The target is ribosome-recycling factor from Trichlorobacter lovleyi, a bacterial protein that helps release ribosomes from mRNA after translation.

Target sequence: MYKSVITEMKAHMEKSVEDLRKEYQRIRTGRASTSLLDEVKVDYYGNPSSLSQVATLAVPEPRTITITPWESKMIGPIEKAILNANLGLTPGNDGKLIRLNLPPLTEERRKEIVKGMKKMDEDHKVAVRNIRRKAIDDLKKMEKDKSITEDELKKAEKEVQTVTDSIIAKLDEILAHKEKEVMEV

The starting design is a 67-residue helical minibinder: SERRRRRRRRIKFLIKVLPNNMRQLKEAAEEMANGKGDPEETRKKMIKIIKYMIEAAKKLKKVLEEQ

Computed backbone of the complex, before any changes:
Amino acid sequence: MYKSVITEMKAHMEKSVEDLRKEYQRIRTGRASTSLLDEVKVDYYGNPSSLSQVATLAVPEPRTITITPWESKMIGPIEKAILNANLGLTPGNDGKLIRLNLPPLTEERRKEIVKGMKKMDEDHKVAVRNIRRKAIDDLKKMEKDKSITEDELKKAEKEVQTVTDSIIAKLDEILAHKEKEVMEV
Amino acid sequence: SERRRRRRRRIKFLIKVLPNNMRQLKEAAEEMANGKGDPEETRKKMIKIIKYMIEAAKKLKKVLEEQ
């Protein structure tokens, strides 16, 4: 019977882990992505076209986007379209491909991002601990009502702590991974 | 393969370019027939559209010839 309490607790804690992952996905770090160019249109034989329709887009390095037009005569029109999009990027080219280098984050901005990430992580840890507290309270009530034995309560409390420690470790890992990503930009 | 997928996307894209050029040419021809606008500018516009159609057709032919 106490297994259902632990199962429900774990499900709520896993939701908190997933919510942290989603929050971190929304952090704009200045890393290169071809999606930065989704709104750029270029004229192709009288047809407004996206860059992916006339070129191969790649991200060979964290702050570099390369654009390799299928036809080399499109280099000029593509550069012009990028400049007109006011993305704050100055394209370079070698006659065959266009290279965009995104500026690095300032140290001040980077520190602000990391600080916000650490606050999000701590808020989620607080939420996990509150979920643990409720589960413990529910288990103690079950023992008081004689739905479980004192020995079963002790086993359940150990299991609660084991699950909680695992969830906290996941939250720590998510923060460490994202922080490393931010520090490398 | 990734090469074949890219080729198919190019073909699909080029097949849409040509009908759009034809529509643009038809609109310009209607302007000329109705005496609208500057006839010399309309003639230049039509020639430019025809040039685009020729180049798009050549490009489609080249893509289809690749194996």
């Amino acid at each position: 019977m106490y297994k259902s309490v632990i199962t429900e607790m774990k499900a709520h804690m896993e939701k908190s882990v997933e919510d942290l992952r989603k929050e971190y996905q929304r952090i704009r770090t200045g890393r290169a992505s071809t999606s930065l160019l989704d709104e750029v249109k270029v004229d192709y034989y009288g047809n407004p076209s996206s860059l992916s329709q006339v070129a191969t887009l790649a991200v060979p390095e964290p702050r570099t986007i390369t654009i390799t037009p299928w036809e080399s005569k499109m280099i000029g029109p593509i550069e012009k379209a990028i400049l007109n999009a006011n993305l704050g990027l100055t394209p370079g080219n070698d006659g065959k491909l266009i290279r965009l280098n995104l500026p690095p984050l300032t140290e001040e901005r980077r520190k602000e991002i990391v600080k916000g990430m650490k606050k999000m992580d701590e808020d989620h840890k607080v939420a996990v601990r509150n979920i643990r507290r409720k589960a413990i309270d529910d288990l103690k009530k079950m023992e008081k009502d004689k739905s479980i034995t004192e020995d079963e309560l002790k086993k359940a409390e150990k299991e609660v702590q084991t699950v909680t420690d695992s969830i906290i470790a996941k939250l720590d890992e998510i923060l460490a991974h994202k922080e490393k990503e931010v520090m490398e930009v | 393969s990734e090469r074949r997928r890219r080729r198919r996307r190019r073909i699909k894209f080029l097949i849409k370019v040509l009908p759009n050029n034809m529509r643009q040419l038809k609109e310009a021809a209607e302007e000329m027939a109705n005496g609208k606008g500057d006839p010399e500018e309309t003639r230049k516009k039509m020639i430019k559209i025809i040039k685009y159609m020729i180049e798009a057709a050549k490009k489609l032919k080249k893509v289809l010839e690749e194996q």

The target's site centers on strand residues D43, Y44, N47 and S49 and the loop at Y45 and G46. Alongside lie Q53, V54 and K73 in helices, and W70 and E71 in another loop. All structures and binding outcomes here come from computation, not measurement.

## Design 1: R43L

The binder's R43, in helix 2, has no steady contact with the target. For this binder, R43L is predicted to be binding-neutral. Leucine makes no lasting contact either, which probably explains the indifference. The starting design remains the current lead.

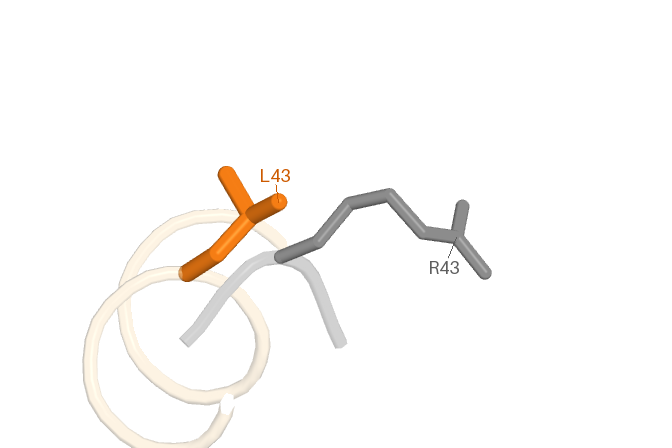
R43L is shown with the old side chain gray and the new one orange; target residues, blue in these close-ups, are too distant to appear. Here and below, any dashes link polar atoms that lie close in one sampled model; only those that persist from model to model count as bonds in the text.

## Design 2: K59V

K59, in the binder's helix 2, rests against the target's E71. The K59V variant is a keeper, predicted to bind better, and becomes the current lead. Valine still touches E71, and the binder's E55 gains a salt bridge to the target's K73. A compact side chain may let this end of the helix settle more closely.

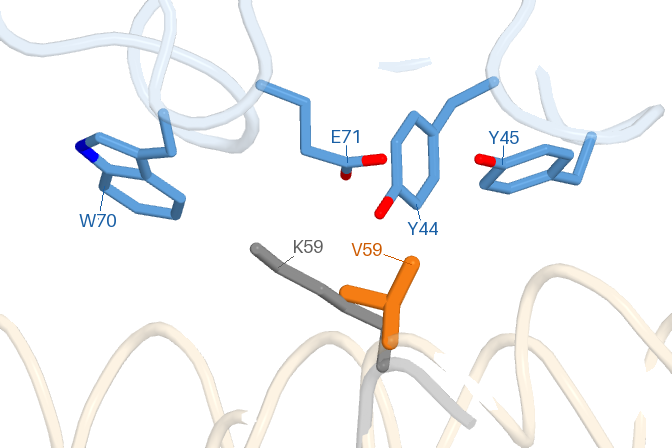
K59V is shown with target residues Y44, Y45, W70 and E71.

## Design 3: V59H

The binder's V59, also in contact with the target's E71, now becomes histidine. The predicted outcome of V59H is a loss of binding, so valine stays. Histidine reaches E71, but the binder's A56 loses contact with the target's Y45. The bulkier ring may hold the helix away from that tyrosine.

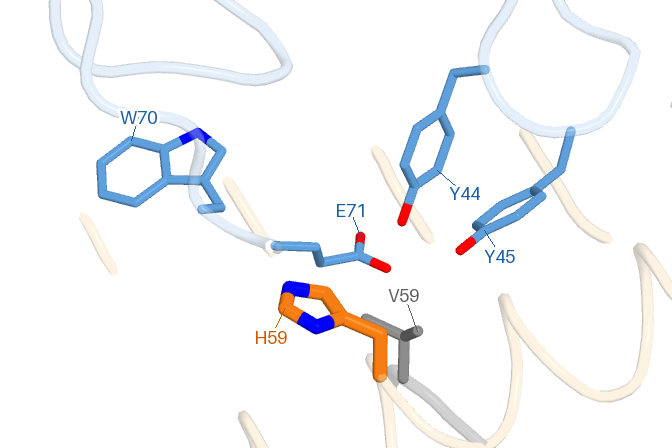
V59H is shown with target residues Y44, Y45, W70 and E71.

## Design 4: V17A

V17, in the binder's helix 1, nestles against the target's Y44 and N47. Taken on its own, V17A appears to disfavor binding strongly in the prediction, and is discarded. The complex can no longer be modelled reliably. Removing two methyl groups plausibly leaves a gap where a close fit is needed.

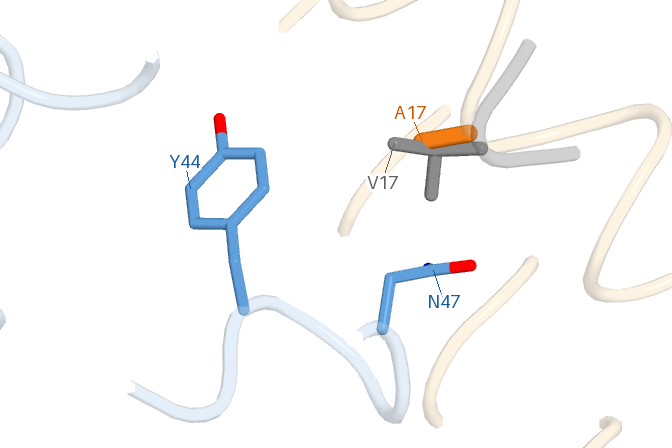
V17A is shown with target residues Y44 and N47.

## Design 5: Y52H

The binder's Y52, in helix 2, lies against the target's Y45 and G46. In the Y52H variant, predicted recognition of the target is intact, and the current lead stands. Histidine keeps both contacts, suggesting that a smaller polar ring can stand in for tyrosine.

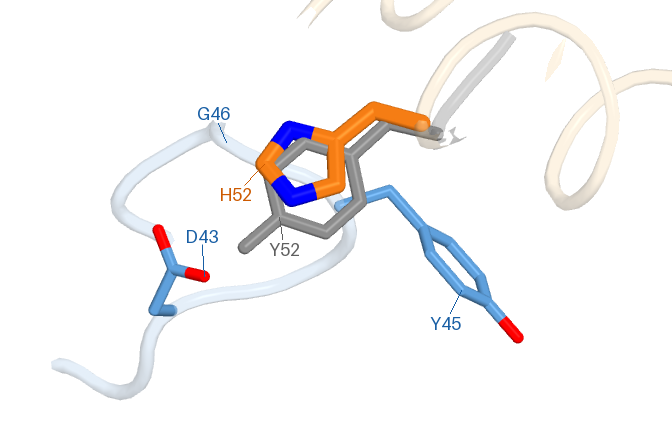
Y52H is shown with target residues D43, Y45 and G46.

## Design 6: Y52T

Threonine next replaces the binder's Y52 beside the target's Y45 and G46. For this binder, Y52T is predicted to hinder binding, and is not kept. Threonine touches Y45 but not G46, though that alone need not explain the loss. Its hydroxyl sits close to the backbone and may be poorly placed to substitute for tyrosine's.

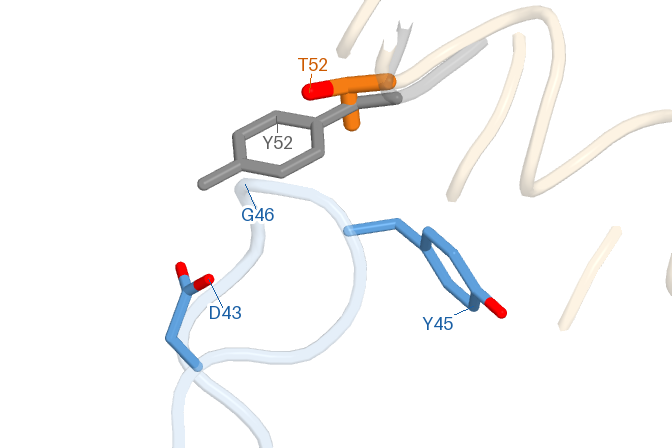
Y52T is shown with target residues D43, Y45 and G46.

## Design 7: Y52F

This change removes only the hydroxyl from the binder's Y52, whose ring meets the target's Y45 and G46. The Y52F variant is one to drop, with far worse predicted binding. Phenylalanine preserves both contacts, so they do not explain the result. One inference is that this position needs a polar group, perhaps because the target's D43 is nearby.

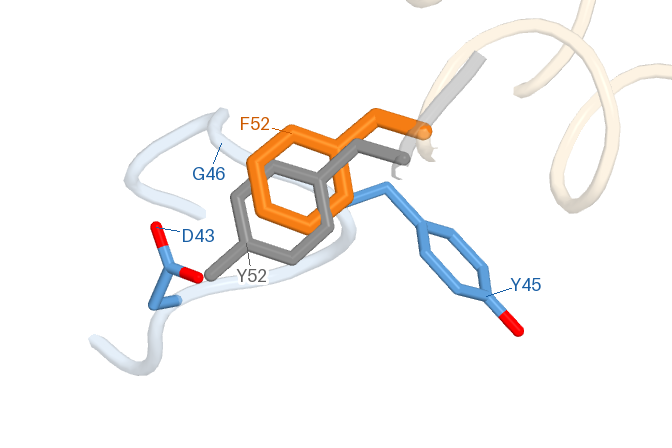
Y52F is shown with target residues D43, Y45 and G46.

## Design 8: V17F

The binder's V17, against the target's Y44 and N47, is exchanged for an aromatic residue. The predicted outcome of V17F is a large loss of binding, so valine is retained. No dependable bound arrangement emerges. With alanine also poorly tolerated, the space seems closely matched to valine's size.

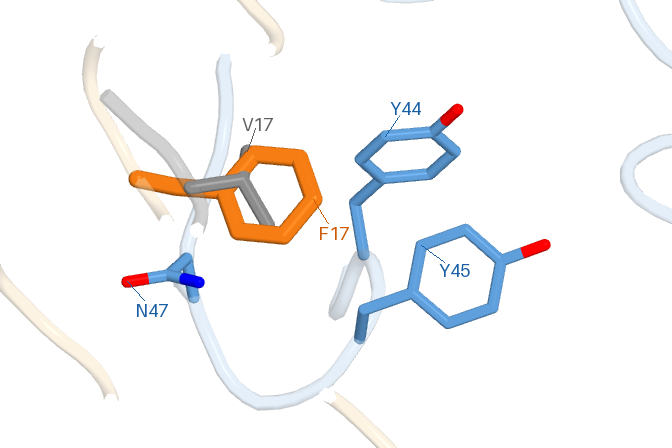
V17F is shown with target residues Y44, Y45 and N47.

## Design 9: R10E

R10, in the binder's helix 1, leans on the target's W70. Taken on its own, R10E appears to disfavor binding in the prediction, and is set aside. Glutamate still touches W70 but brings negative charge near the target's E71, a likely source of repulsion, and the salt bridge from binder E55 to target K73 disappears. New contacts elsewhere, from binder R9 to W70 and a hydrogen bond from binder Y52 to target D43, do not compensate.

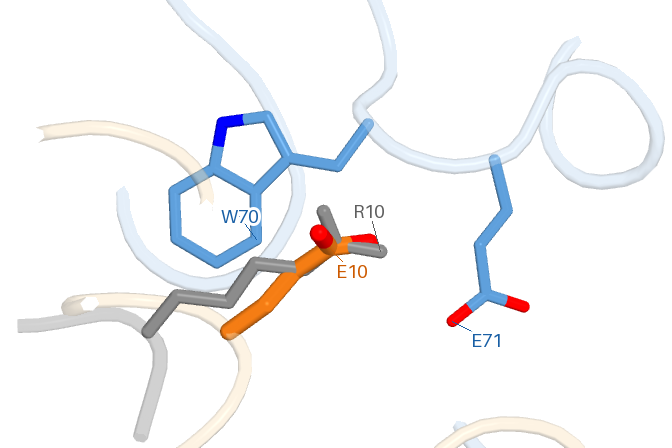
R10E is shown with target residues W70 and E71.

## Design 10: N20D

The binder's N20, in helix 1, sits against the target's N47 and hydrogen-bonds to it. In the N20D variant, predicted recognition is poorer, so asparagine stays. Aspartate only grazes N47, and the hydrogen bond is gone. An amide can both donate and accept hydrogen bonds, whereas a carboxylate only accepts, which may spoil the pairing.

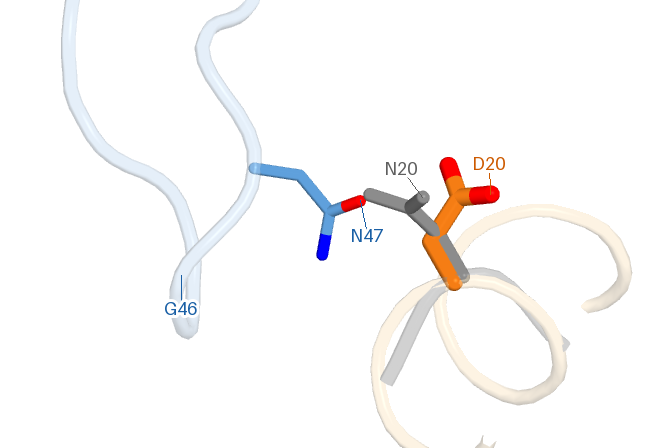
N20D is shown with target residues G46 and N47.

## Design 11: F13H

F13, in the binder's helix 1, contacts the target's Y44, S49, Q53 and V54. For this binder, F13H is predicted to help binding, and it joins K59V in the current lead. Histidine gives up V54, stays against Y44 and Q53, and hydrogen-bonds to S49 and the backbone of Q53. The binder's R10 also gains a salt bridge to the target's E71. Imidazole seems to suit this partly polar patch, offering a flat ring that also satisfies polar partners.

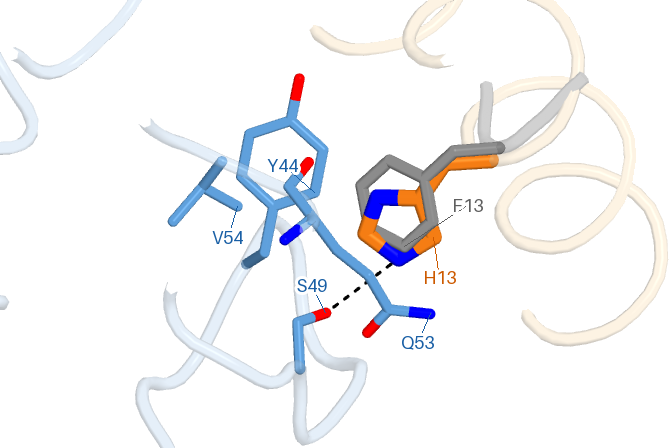
F13H is shown with target residues Y44, S49, Q53 and V54.

## Design 12: R10A

The binder's R10 now both touches the target's W70 and pairs with E71. The R10A variant is predicted to bind worse and is dropped. Alanine retains contact with W70 but cannot form the salt bridge, the likely cost of this change.

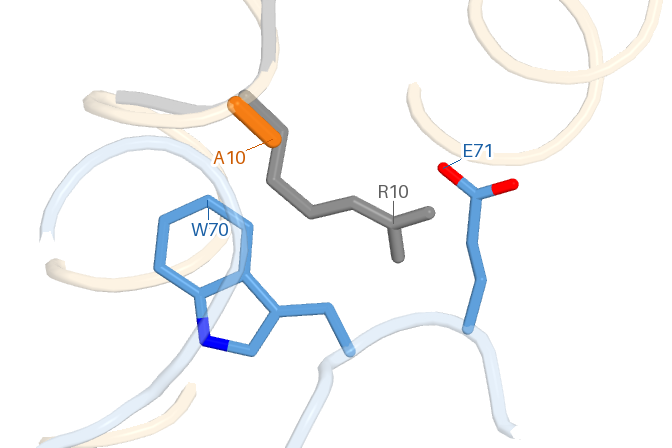
R10A is shown with target residues W70 and E71.

## Design 13: Y52D

Aspartate takes the place of the binder's Y52, next to the target's Y45 and G46. The predicted outcome of Y52D is a large loss of binding, and the current lead is unchanged. The binder shifts on the target, and D52 hydrogen-bonds to the target's S50 in place of the old contacts. Repulsion from the target's D43 may contribute, so polarity alone seems insufficient here.

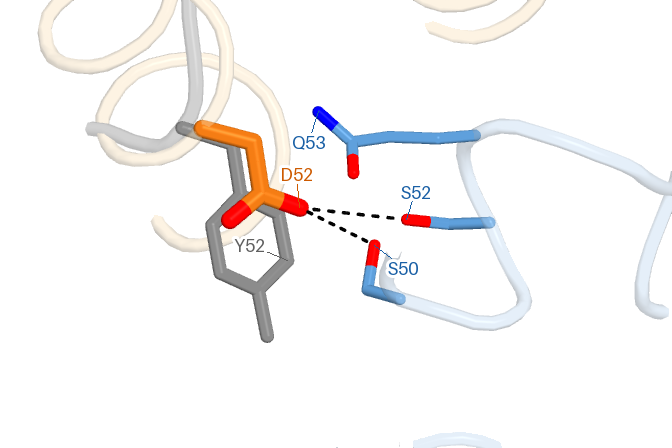
Y52D is shown with the old binder overlaid on the new pose, beside target residues S50, S52 and Q53.

## Design 14: R10K

This change keeps the positive charge of the binder's R10, which contacts the target's W70 and forms a salt bridge with E71. Taken on its own, R10K appears to disfavor binding in the prediction, so arginine remains. Lysine touches W70 but misses the salt bridge. Arginine's longer reach and broad guanidinium group may be what lets it engage both residues.

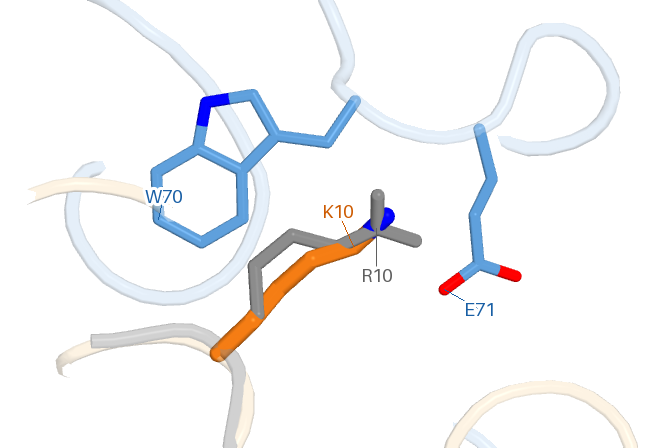
R10K is shown with target residues W70 and E71.

## Design 15: R9I

In the current lead, the binder's R9, in helix 1, also touches the target's W70. In the R9I variant, predicted recognition is better, and the change is carried forward. Isoleucine has the same partner, so the contacts offer no clear explanation. A hydrophobic side chain may cover the indole ring more favorably than a flexible, charged one.

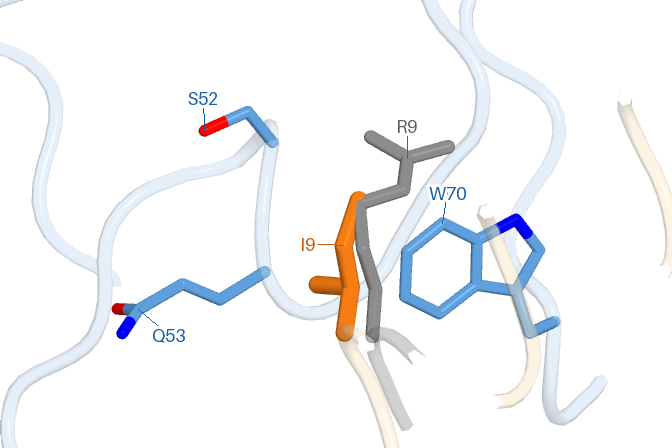
R9I is shown with target residues S52, Q53 and W70.

## Design 16: Y52N

The binder's Y52 now hydrogen-bonds to the target's D43 as well as touching Y45 and G46. For this binder, Y52N is predicted to be binding-neutral, and tyrosine stays. Asparagine keeps only the Y45 contact, so neither the D43 bond nor the G46 contact seems essential. The tolerated residues share an uncharged polar group extending beyond threonine's reach, but the contacts do not establish why that matters.

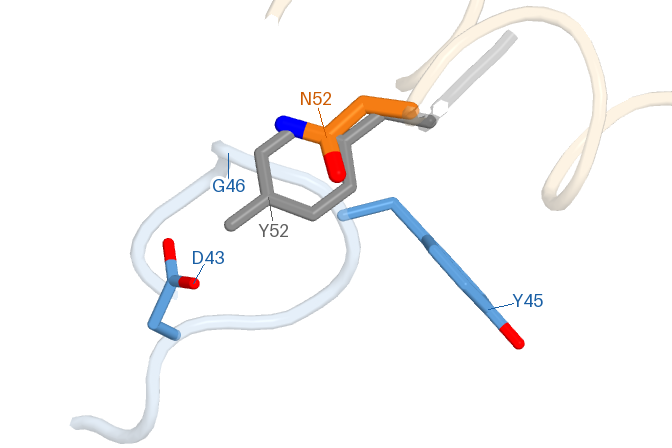
Y52N is shown with target residues D43, Y45 and G46.

## What the target wants

The best design overall is design 15, which combines K59V, F13H and R9I. Its modelled interface is confident, and its predicted binding is far better than that of the starting design.

Final sequence: SERRRRRRIRIKHLIKVLPNNMRQLKEAAEEMANGKGDPEETRKKMIKIIKYMIEAAKVLKKVLEEQ

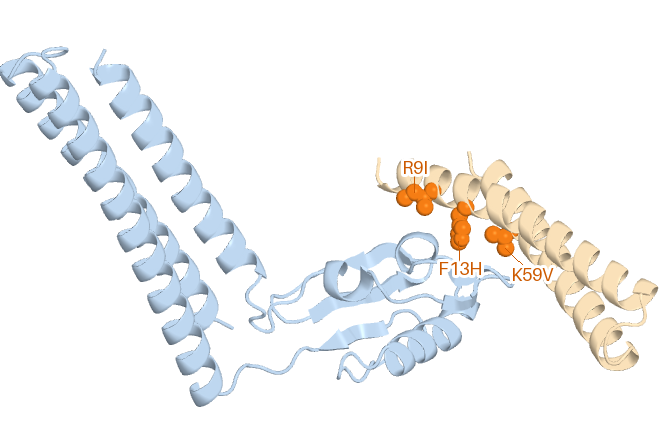
The final complex is shown with the target pale blue, the binder pale orange and the side chains that differ from the start as orange spheres.

On the binder's helix 1, the predictions favor valine at 17 against the target's Y44 and N47, histidine at 13 for hydrogen bonds to S49 and Q53, and asparagine at 20 to pair with N47. At the target's W70, they favor hydrophobic isoleucine at binder position 9 and arginine at 10, which also reaches E71.

On helix 2, they favor compact valine at 59, beside the target's Y45 and E71, and an uncharged polar residue at 52: tyrosine, histidine or asparagine. The rest of the interface is untested by substitution. Binder R6 touches W70, L14 touches Y44, E55 and A56 lie against Y45, E55 pairs with K73, and N21 and Q24 hydrogen-bond to the backbone of Y45 and G46, respectively.

The predictions argue most strongly against alanine or phenylalanine at binder position 17 and phenylalanine or aspartate at 52. They also disfavor threonine at 52, histidine at 59, aspartate at 20, and glutamate, alanine or even lysine at 10.